The surface that this minibinder covers on its target, an anti-sigma factor antagonist from Pseudonocardiales, is a hydrophobic patch formed by helices and neighbouring loops. Acidic residues, arginines and a serine lie around its rim.

Target sequence: MKPASDERTPDGGEFVVDRPDREQLINIVTDERDDAVVLTVTGEIDGLTAPRLQRKMDEAFDVLDGRALIVDLSDVQFLGSPGLRTLRESAETAVHKRGFQTLRVVVDDQRPVIRPIEIVGLDQVLALYHTVEHALAGGKLRD

Starting binder sequence: PPRSVFPGYTLEEERFFRRWIIELMYEAKQMGPEEGERFLAEFYQKLKPDEQELFRELYREVMGQ

Here is the predicted structure of the unmutated complex.
Amino acid sequence: MKPASDERTPDGGEFVVDRPDREQLINIVTDERDDAVVLTVTGEIDGLTAPRLQRKMDEAFDVLDGRALIVDLSDVQFLGSPGLRTLRESAETAVHKRGFQTLRVVVDDQRPVIRPIEIVGLDQVLALYHTVEHALAGGKLRD
Amino acid sequence: PPRSVFPGYTLEEERFFRRWIIELMYEAKQMGPEEGERFLAEFYQKLKPDEQELFRELYREVMGQ
């Protein structure tokens, strides 16, 4: 008769803890479409939040069913090394698990997150687009 | 005189890049000296020359003292 109910409410009918405010959290919205699964990410991707991104990407891979996976980072305010590792590992998973579908990533080229991506060489592993519409069409940003 | 290390970059881009480098250095501190040094070297050698100068300045501030 151990305290198995300390944090394991099977369903959150009565939330014991208020949700933290959103300034300190990553927010990820999943949009399943006929031709793609689109993950829209806002906030900061760092060591505290990267695991949530990893979980959402893993879930998306499980339901892709031949569709493209698009990760929209256009509103991400910071992308640290843990986030870069998450994106690299997910890109490698896409190749190895799906037989080949380059991970499509949307970045706003007016935002500073593009430079860390270039420094670590993720621009050679990811398909980068400036808009979700271009990512849906499968156009190329790489030269 | 304090100037942007990255000619042509905005102050926001410079601030972002400084934060990014500093966080790399704190991550390296947690790895121990040999692994941390290898980790930082991987990023350093991919930087442009003016970025490397900024990196060296921050390295002295965060890692060296």
């Amino acid at each position: 008769m151990k305290p198995a109910s300390d944090e394991r409410t099977p369903d959150g009918g009565e939330f014991v803890v208020d949700r933290p405010d959103r300034e300190q959290l990553i927010n990820i919205v999943t949009d399943e479409r006929d031709d793609a699964v689109v993950l829209t990410v806002t906030g900061e991707i760092d060591g505290l939040t990267a695991p949530r991104l990893q979980r959402k990407m893993d879930e998306a891979f499980d339901v892709l069913d031949g569709r493209a996976l698009i990760v929209d980072l256009s509103d991400v305010q910071f992308l640290g090394s843990p986030g870069l590792r998450t994106l690299r590992e997910s890109a490698e998973t896409a190749v190895h698990k799906r037989g080949f579908q380059t991970l499509r990533v949307v970045v706003d080229d007016q935002r500073p997150v593009i430079r860390p991506i270039e420094i670590v060489g993720l621009d050679q592993v990811l398909a980068l687009y400036h808009t979700v519409e271009h990512a849906l069409a499968g156009g190329k940003l790489r030269d | 005189p304090p100037r942007s290390v990255f000619p042509g970059y905005t102050l926001e881009e410079e601030r972002f890049f400084r934060r990014w480098i500093i966080e790399l250095m704190y991550e390296a501190k947690q790895m121990g000296p040999e692994e941390g040094e290898r980790f930082l070297a991987e990023f350093y050698q991919k930087l442009k020359p003016d970025e490397q100068e900024l990196f060296r300045e921050l390295y002295r501030e965060v890692m060296g003292q």

All structures and outcomes here are computed rather than measured, with each effect on binding judged from the interface of a predicted complex.

In the 65-residue starting binder, helix 1 lays Phe16 and Trp20 across the target's Phe78 and Pro116, while helix 2 and the following loop meet target Ile119. Binder residues Arg19, Glu27 and Glu51 form salt bridges with the target's Glu44, Arg85 and Arg115, respectively. Each candidate is made from the best design so far, called the baseline, and compared with it.

## Glutamine at 24

What does Leu24Gln do in the binder's first helix? It is predicted to be harmful, so leucine stays. Leucine only grazes target Ser81, whereas glutamine hydrogen-bonds to it. Elsewhere, binder Phe17 and Glu23 gain contacts, but binder Phe43 leaves target Val120. That loss may outweigh the gains, though the contacts give no clear explanation.

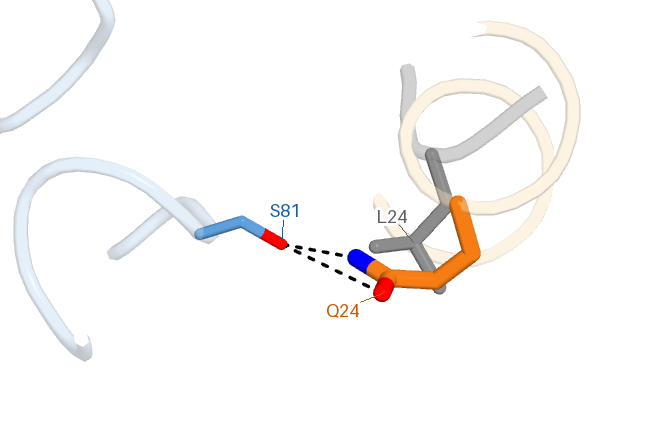
Leu24Gln beside target Ser81, with the old side chain gray, the new one orange and the target blue. In every panel, a dashed line is a polar contact in that particular model; a bond that most other predictions lack is treated as absent in the text.

## Positions 16 and 48

How does the binder fare with Phe16Trp in helix 1 and Lys48Ala in a loop? This candidate ranks lower and is set aside. The larger ring reaches target Leu79 but gives up target Pro116, while alanine removes a positive charge near target Arg115. A poorer ring fit may cancel any relief from repulsion, but the two effects cannot be separated.

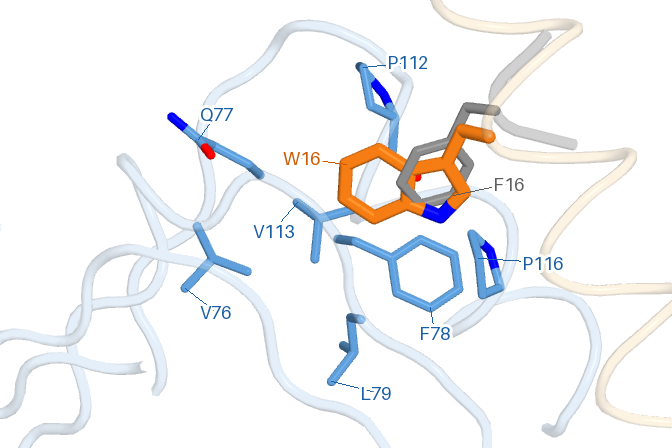
Phe16Trp among target residues including Phe78, Leu79, Pro112 and Pro116.

## Glutamine at 27

What follows when Glu27Gln turns an acid on helix 1 into an amide? The modelled interface deteriorates, and glutamate is kept. A salt bridge with target Arg85 gives way to a hydrogen bond with target Ser81. Since the side chains are similar in shape, the missing charge is the likely cause.

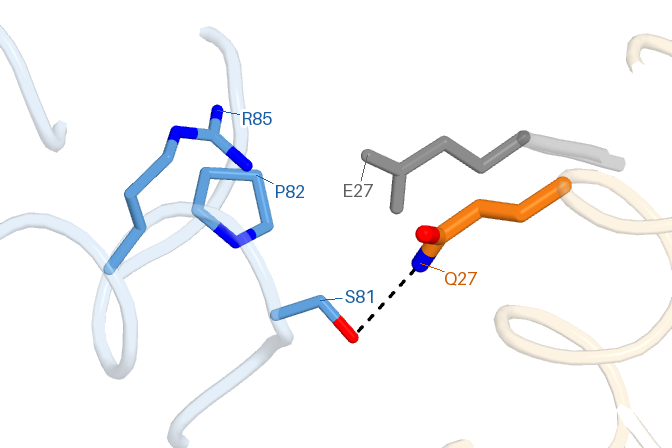
Glu27Gln with target Ser81, Pro82 and Arg85.

## Valine at 16

Where does Phe16Val place the binder? It ranks lower than the baseline. Valine still meets the target's Phe78 and Pro112 but falls short of its Gln77, Val113 and Pro116. This broad stretch of surface seems to suit a flat ring better than a short, branched side chain.

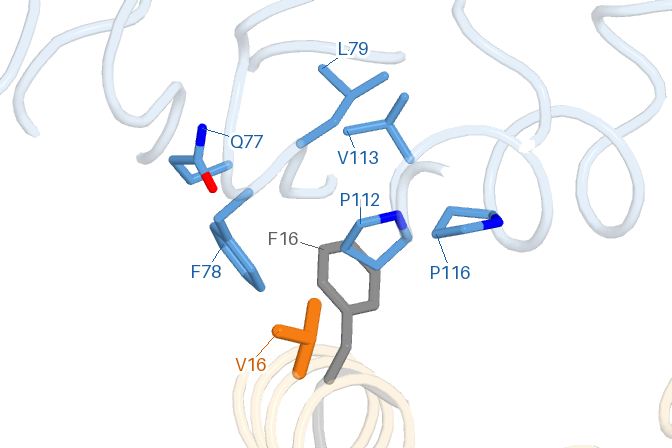
Phe16Val facing target Gln77, Phe78, Leu79, Pro112, Val113 and Pro116.

## Positions 23 and 46

What comes of pairing Glu23Tyr in helix 1 with Lys46Leu in helix 2? The candidate is predicted to bind more weakly, and neither replacement is kept. Tyrosine adds contacts with the target's Asp46, Pro82 and Gly47 backbone, and leucine rests on target Ile119 as lysine did. However, binder Phe17, Trp20 and Glu27 lose touch with target Ile119, Leu84 and Arg85, respectively, so the local gains may come at the neighbours' expense.

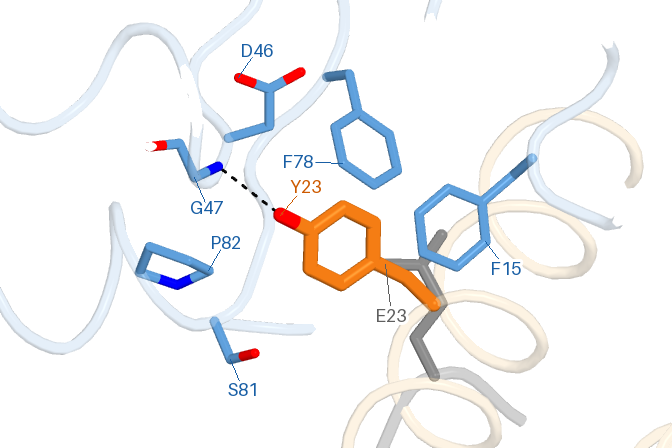
Glu23Tyr amid target residues including Asp46, Gly47, Phe78 and Pro82.

## Positions 27 and 48

How do Glu27Gln and Lys48Gln act together? The pair is predicted to be very harmful and is dropped. It neutralizes both the binder's partner for target Arg85 and its like charge near target Arg115. The binder can no longer be placed reliably, so there are no new contacts to explain why the decline exceeds that of Glu27Gln alone.

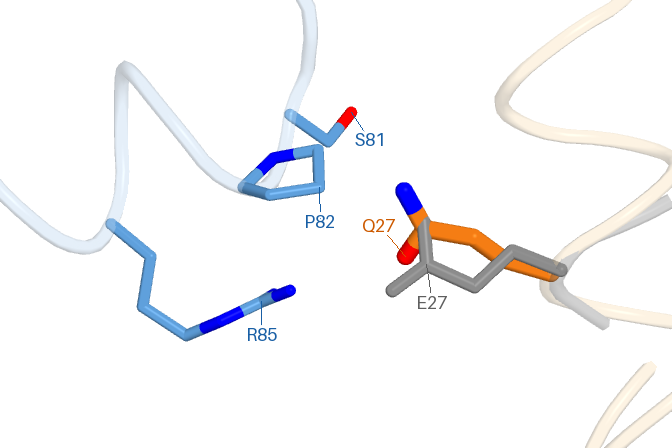
The Glu27Gln replacement near target Ser81, Pro82 and Arg85.

## Positions 17 and 43

What if Phe17Met and Phe43Leu replace rings on helices 1 and 2? The modelled interface improves, and this candidate becomes the baseline. Binder position 17 moves from target Ile119 to target Arg115, while position 43 moves from target Val120 to Ile119. Flexible methionine may fit well along the arginine's hydrocarbon stem, although this comparison cannot divide the credit.

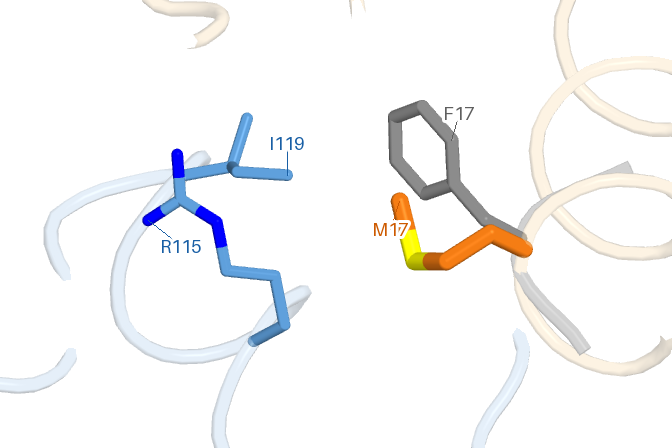
Phe17Met with target Arg115 and Ile119.

## Lysine at 27

What is the effect of reversing a charge with Glu27Lys? It is predicted to be harmful, leaving the baseline unchanged. Glutamate here bonds with the target's Ser81 and Arg85, whereas lysine merely brushes the serine, and binder Leu43 also loses target Ile119. A positive side chain cannot pair with arginine, which probably accounts for the decline.

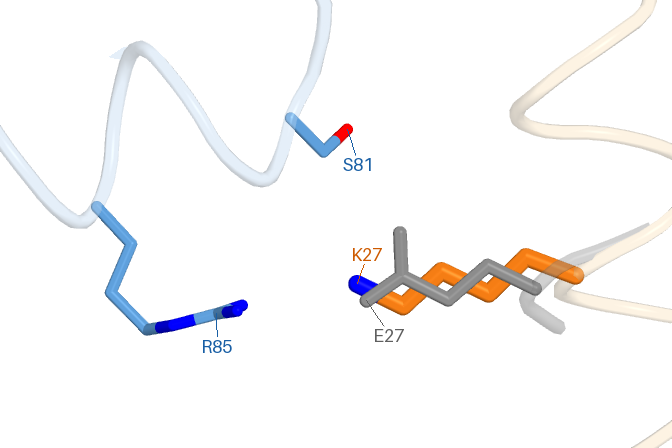
Glu27Lys next to target Ser81 and Arg85.

## Valine at 57

How does Glu57Val, in helix 3, affect the design? The candidate ranks higher, and valine is carried forward. Neither side chain makes a lasting contact with the target, and binder Leu43 slips off target Ile119, so the contacts do not explain the gain. An indirect effect on the binder's own helices is possible.

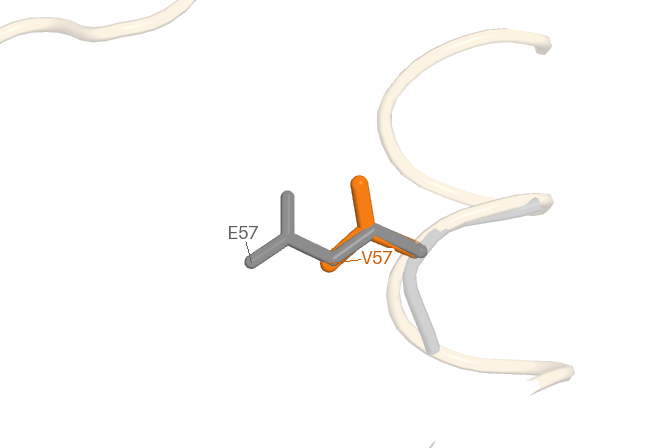
Glu57Val, with the old binder laid onto the new pose and no target residue near enough to draw.

## Positions 13 and 27

What happens with Glu13Gln and Glu27Arg, both on helix 1? The candidate is predicted to bind more weakly and is discarded. Glutamine sits more closely against target Pro112. Arginine hydrogen-bonds to target Ser81 but puts a positive charge beside target Arg85, where there was a salt bridge. Repulsion would fit the lysine result, though the replacement at 13 may contribute.

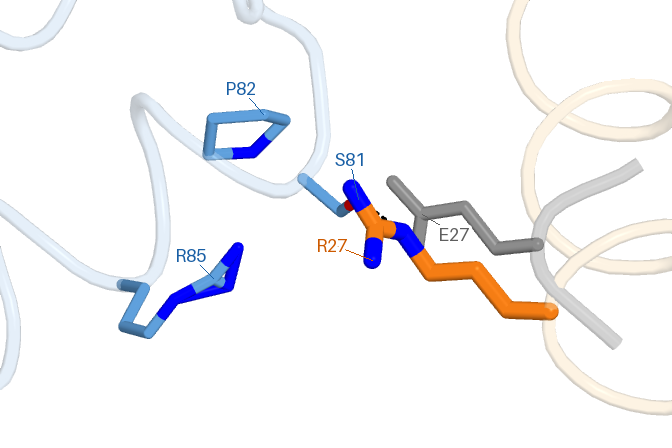
Glu27Arg alongside target Ser81, Pro82 and Arg85.

## Phenylalanine at 17

What does Met17Phe do, with Leu43 and Val57 now in the binder? It ranks lower, so methionine remains. Methionine lies against target Arg115, while the ring finds no stable partner on the target, and binder Glu12 loses a salt bridge with target Arg111. This single replacement isolates position 17 and suggests that methionine contributes in its own right.

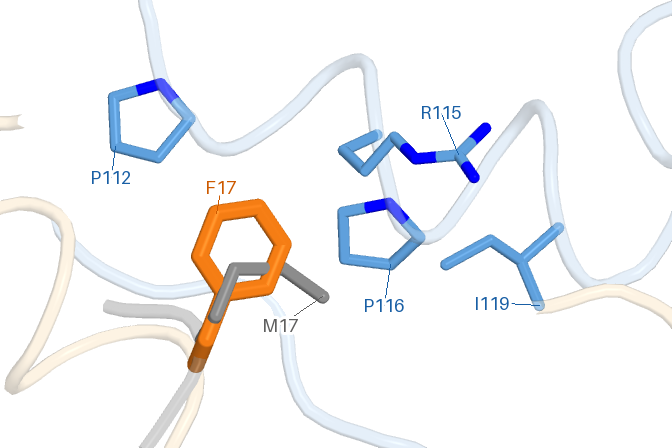
Met17Phe near target Pro112, Arg115, Pro116 and Ile119.

## Positions 23 and 27

How does helix 1 respond to Glu23Asn with Glu27Ala? The modelled interface deteriorates, and both glutamates stay. Asparagine keeps contact with target Phe78 but loses the target's Gly80 and the hydrogen bond to its Ser81 backbone. Alanine gives up the bridge to target Arg85. Shorter, neutral side chains seem less able to engage this rim, though neither is tested alone.

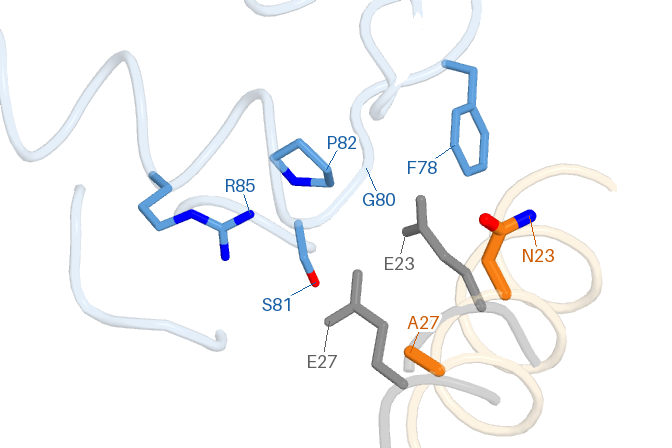
Glu23Asn and Glu27Ala with target Phe78, Gly80, Ser81, Pro82 and Arg85.

## Tryptophan at 12

What does Glu12Trp bring to the early part of helix 1? The replacement is predicted to be harmful and is not retained. Glutamate forms a salt bridge with target Arg111 and touches target Pro112, whereas tryptophan only leans on the arginine. Aromatic bulk apparently does not repay the loss of a charge pair here.

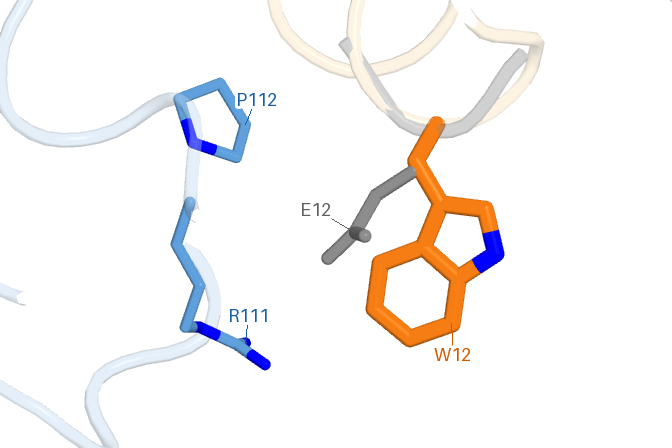
Glu12Trp beside target Arg111 and Pro112.

## Positions 20 and 51

Where do Trp20Ile in helix 1 and Glu51Tyr in helix 3 lead? The candidate ranks far lower, and the baseline stands. Tryptophan spans the target's Phe78, Gly80, Leu84, Pro116, Ile119 and Val120, and glutamate pairs with target Arg115. With both replaced, no trustworthy arrangement of the complex emerges. Isoleucine probably cannot fill the tryptophan's place, but the lost charge could matter too.

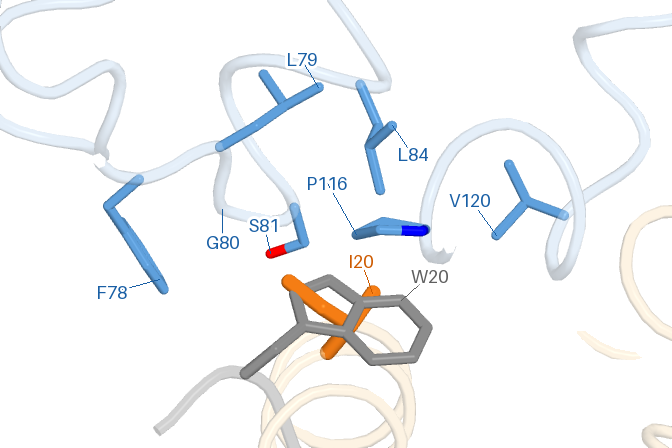
Trp20Ile among target residues including Phe78, Leu84, Pro116 and Val120.

## Position 24 in another setting

What does Leu24Gln do in a binder carrying Met17, Leu43 and Val57? Here it is predicted to be helpful, and it joins the baseline. As before, a glancing contact with target Ser81 becomes a hydrogen bond, a natural match between amide and hydroxyl. The earlier candidate also lost the contact between binder Phe43 and target Val120. That phenylalanine is now absent, which may explain the opposite outcome.

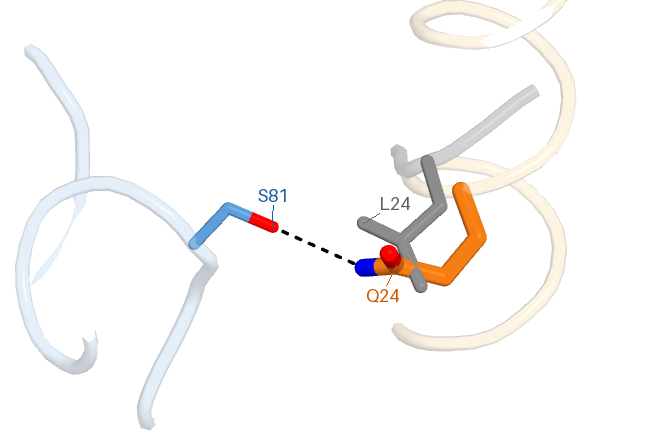
Leu24Gln shown with target Ser81.

## Positions 19 and 27

How do Arg19Asn and Glu27His on helix 1 compare with this baseline? They are predicted to be very harmful, and neither is adopted. Arginine bridges to the target's Glu44 and Asp46 while lying against its Phe78, and glutamate now hydrogen-bonds to target Ser81. The candidate's placement is too uncertain to read contacts from. Losing the arginine's charge and reach is a plausible cause, though histidine may share the blame.

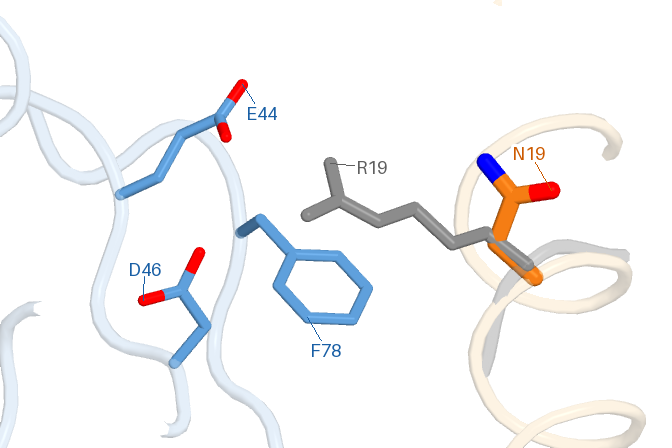
Arg19Asn facing target Glu44, Asp46 and Phe78.

## Arginine at 23

What results from the charge reversal Glu23Arg? The binder is predicted to bind more weakly, so glutamate stays. Arginine trades the contacts with target Gly80 and Ser81 for packing against target Phe78 and a salt bridge with target Asp46. The binder shifts, and its Arg19 loses that same aspartate, suggesting that the arginines compete for a partner.

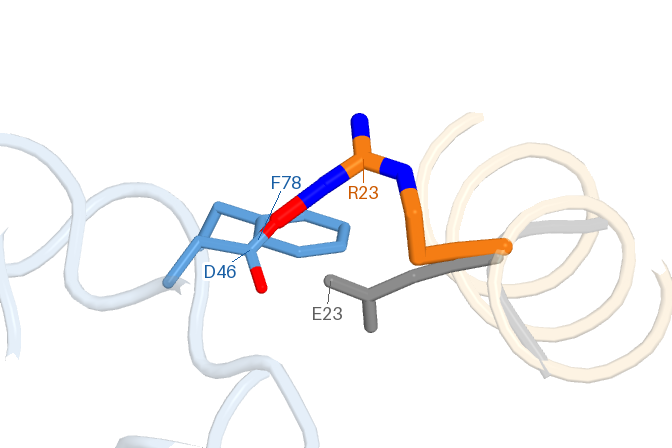
Glu23Arg near target Asp46 and Phe78, with the old binder laid onto the new pose.

## Positions 19 and 51

What happens when Arg19Val accompanies Glu51Arg? The modelled interface deteriorates sharply, and the candidate is rejected. Valine keeps none of the arginine's contacts with target Glu44, Asp46 and Phe78. Binder position 51 leaves target Arg115 and hydrogen-bonds to the backbone of target Glu118 and Ile119, with the binder sitting in a different orientation. The original charge pairs may together help hold it in register.

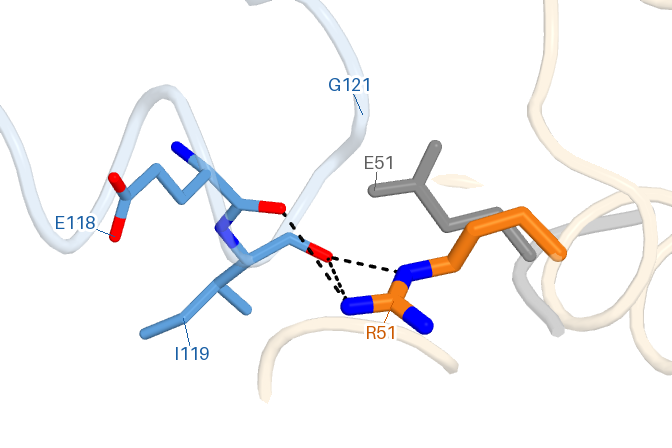
Glu51Arg near target Glu118, Ile119 and Gly121, with the old binder laid onto the new pose.

## The best design and what the target favors

The best design carries Phe17Met, Leu24Gln, Phe43Leu and Glu57Val. It ranks far higher than the start, and its interface is predicted with confidence.

Final binder sequence: PPRSVFPGYTLEEERFMRRWIIEQMYEAKQMGPEEGERFLAELYQKLKPDEQELFRVLYREVMGQ

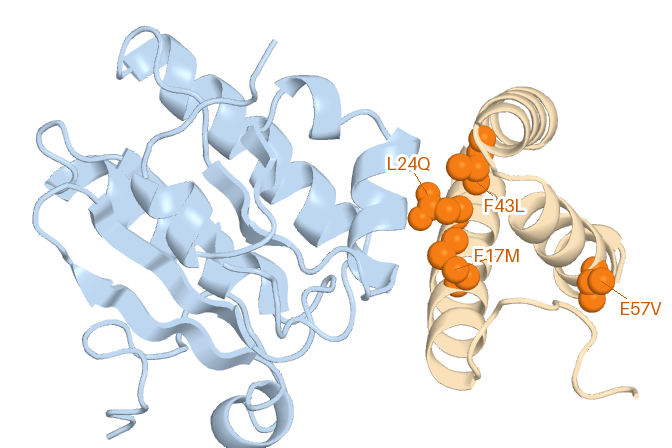
The whole final complex, with the target pale blue, the binder pale orange and side chains that differ from the start as orange spheres.

The predictions favor an aromatic centre on helix 1, with binder Phe16 and Trp20 covering the patch around target Phe78 and Pro116, and binder Lys46 and Leu47 resting against target Ile119. They prefer methionine to phenylalanine at binder position 17, although its contact with target Arg115 does not persist in the final model. Valine at 57 is favored without an evident contact, and leucine at 43 is never assessed alone.

Around that centre, they favor complementary charges: binder Arg19 for target Glu44 and Asp46, binder Glu12 for target Arg111, and binder Glu51 for target Arg115. Target Ser81 takes hydrogen bonds with binder Glu23, Gln24 and Glu27, though the glutamine helps only in the later setting. Glutamate outranks every alternative tried at 27, and it pairs with target Arg85 in earlier models.

The predictions argue against shrinking the central aromatics, neutralizing or reversing these rim charges, and adding contacts that displace those a neighbour already makes.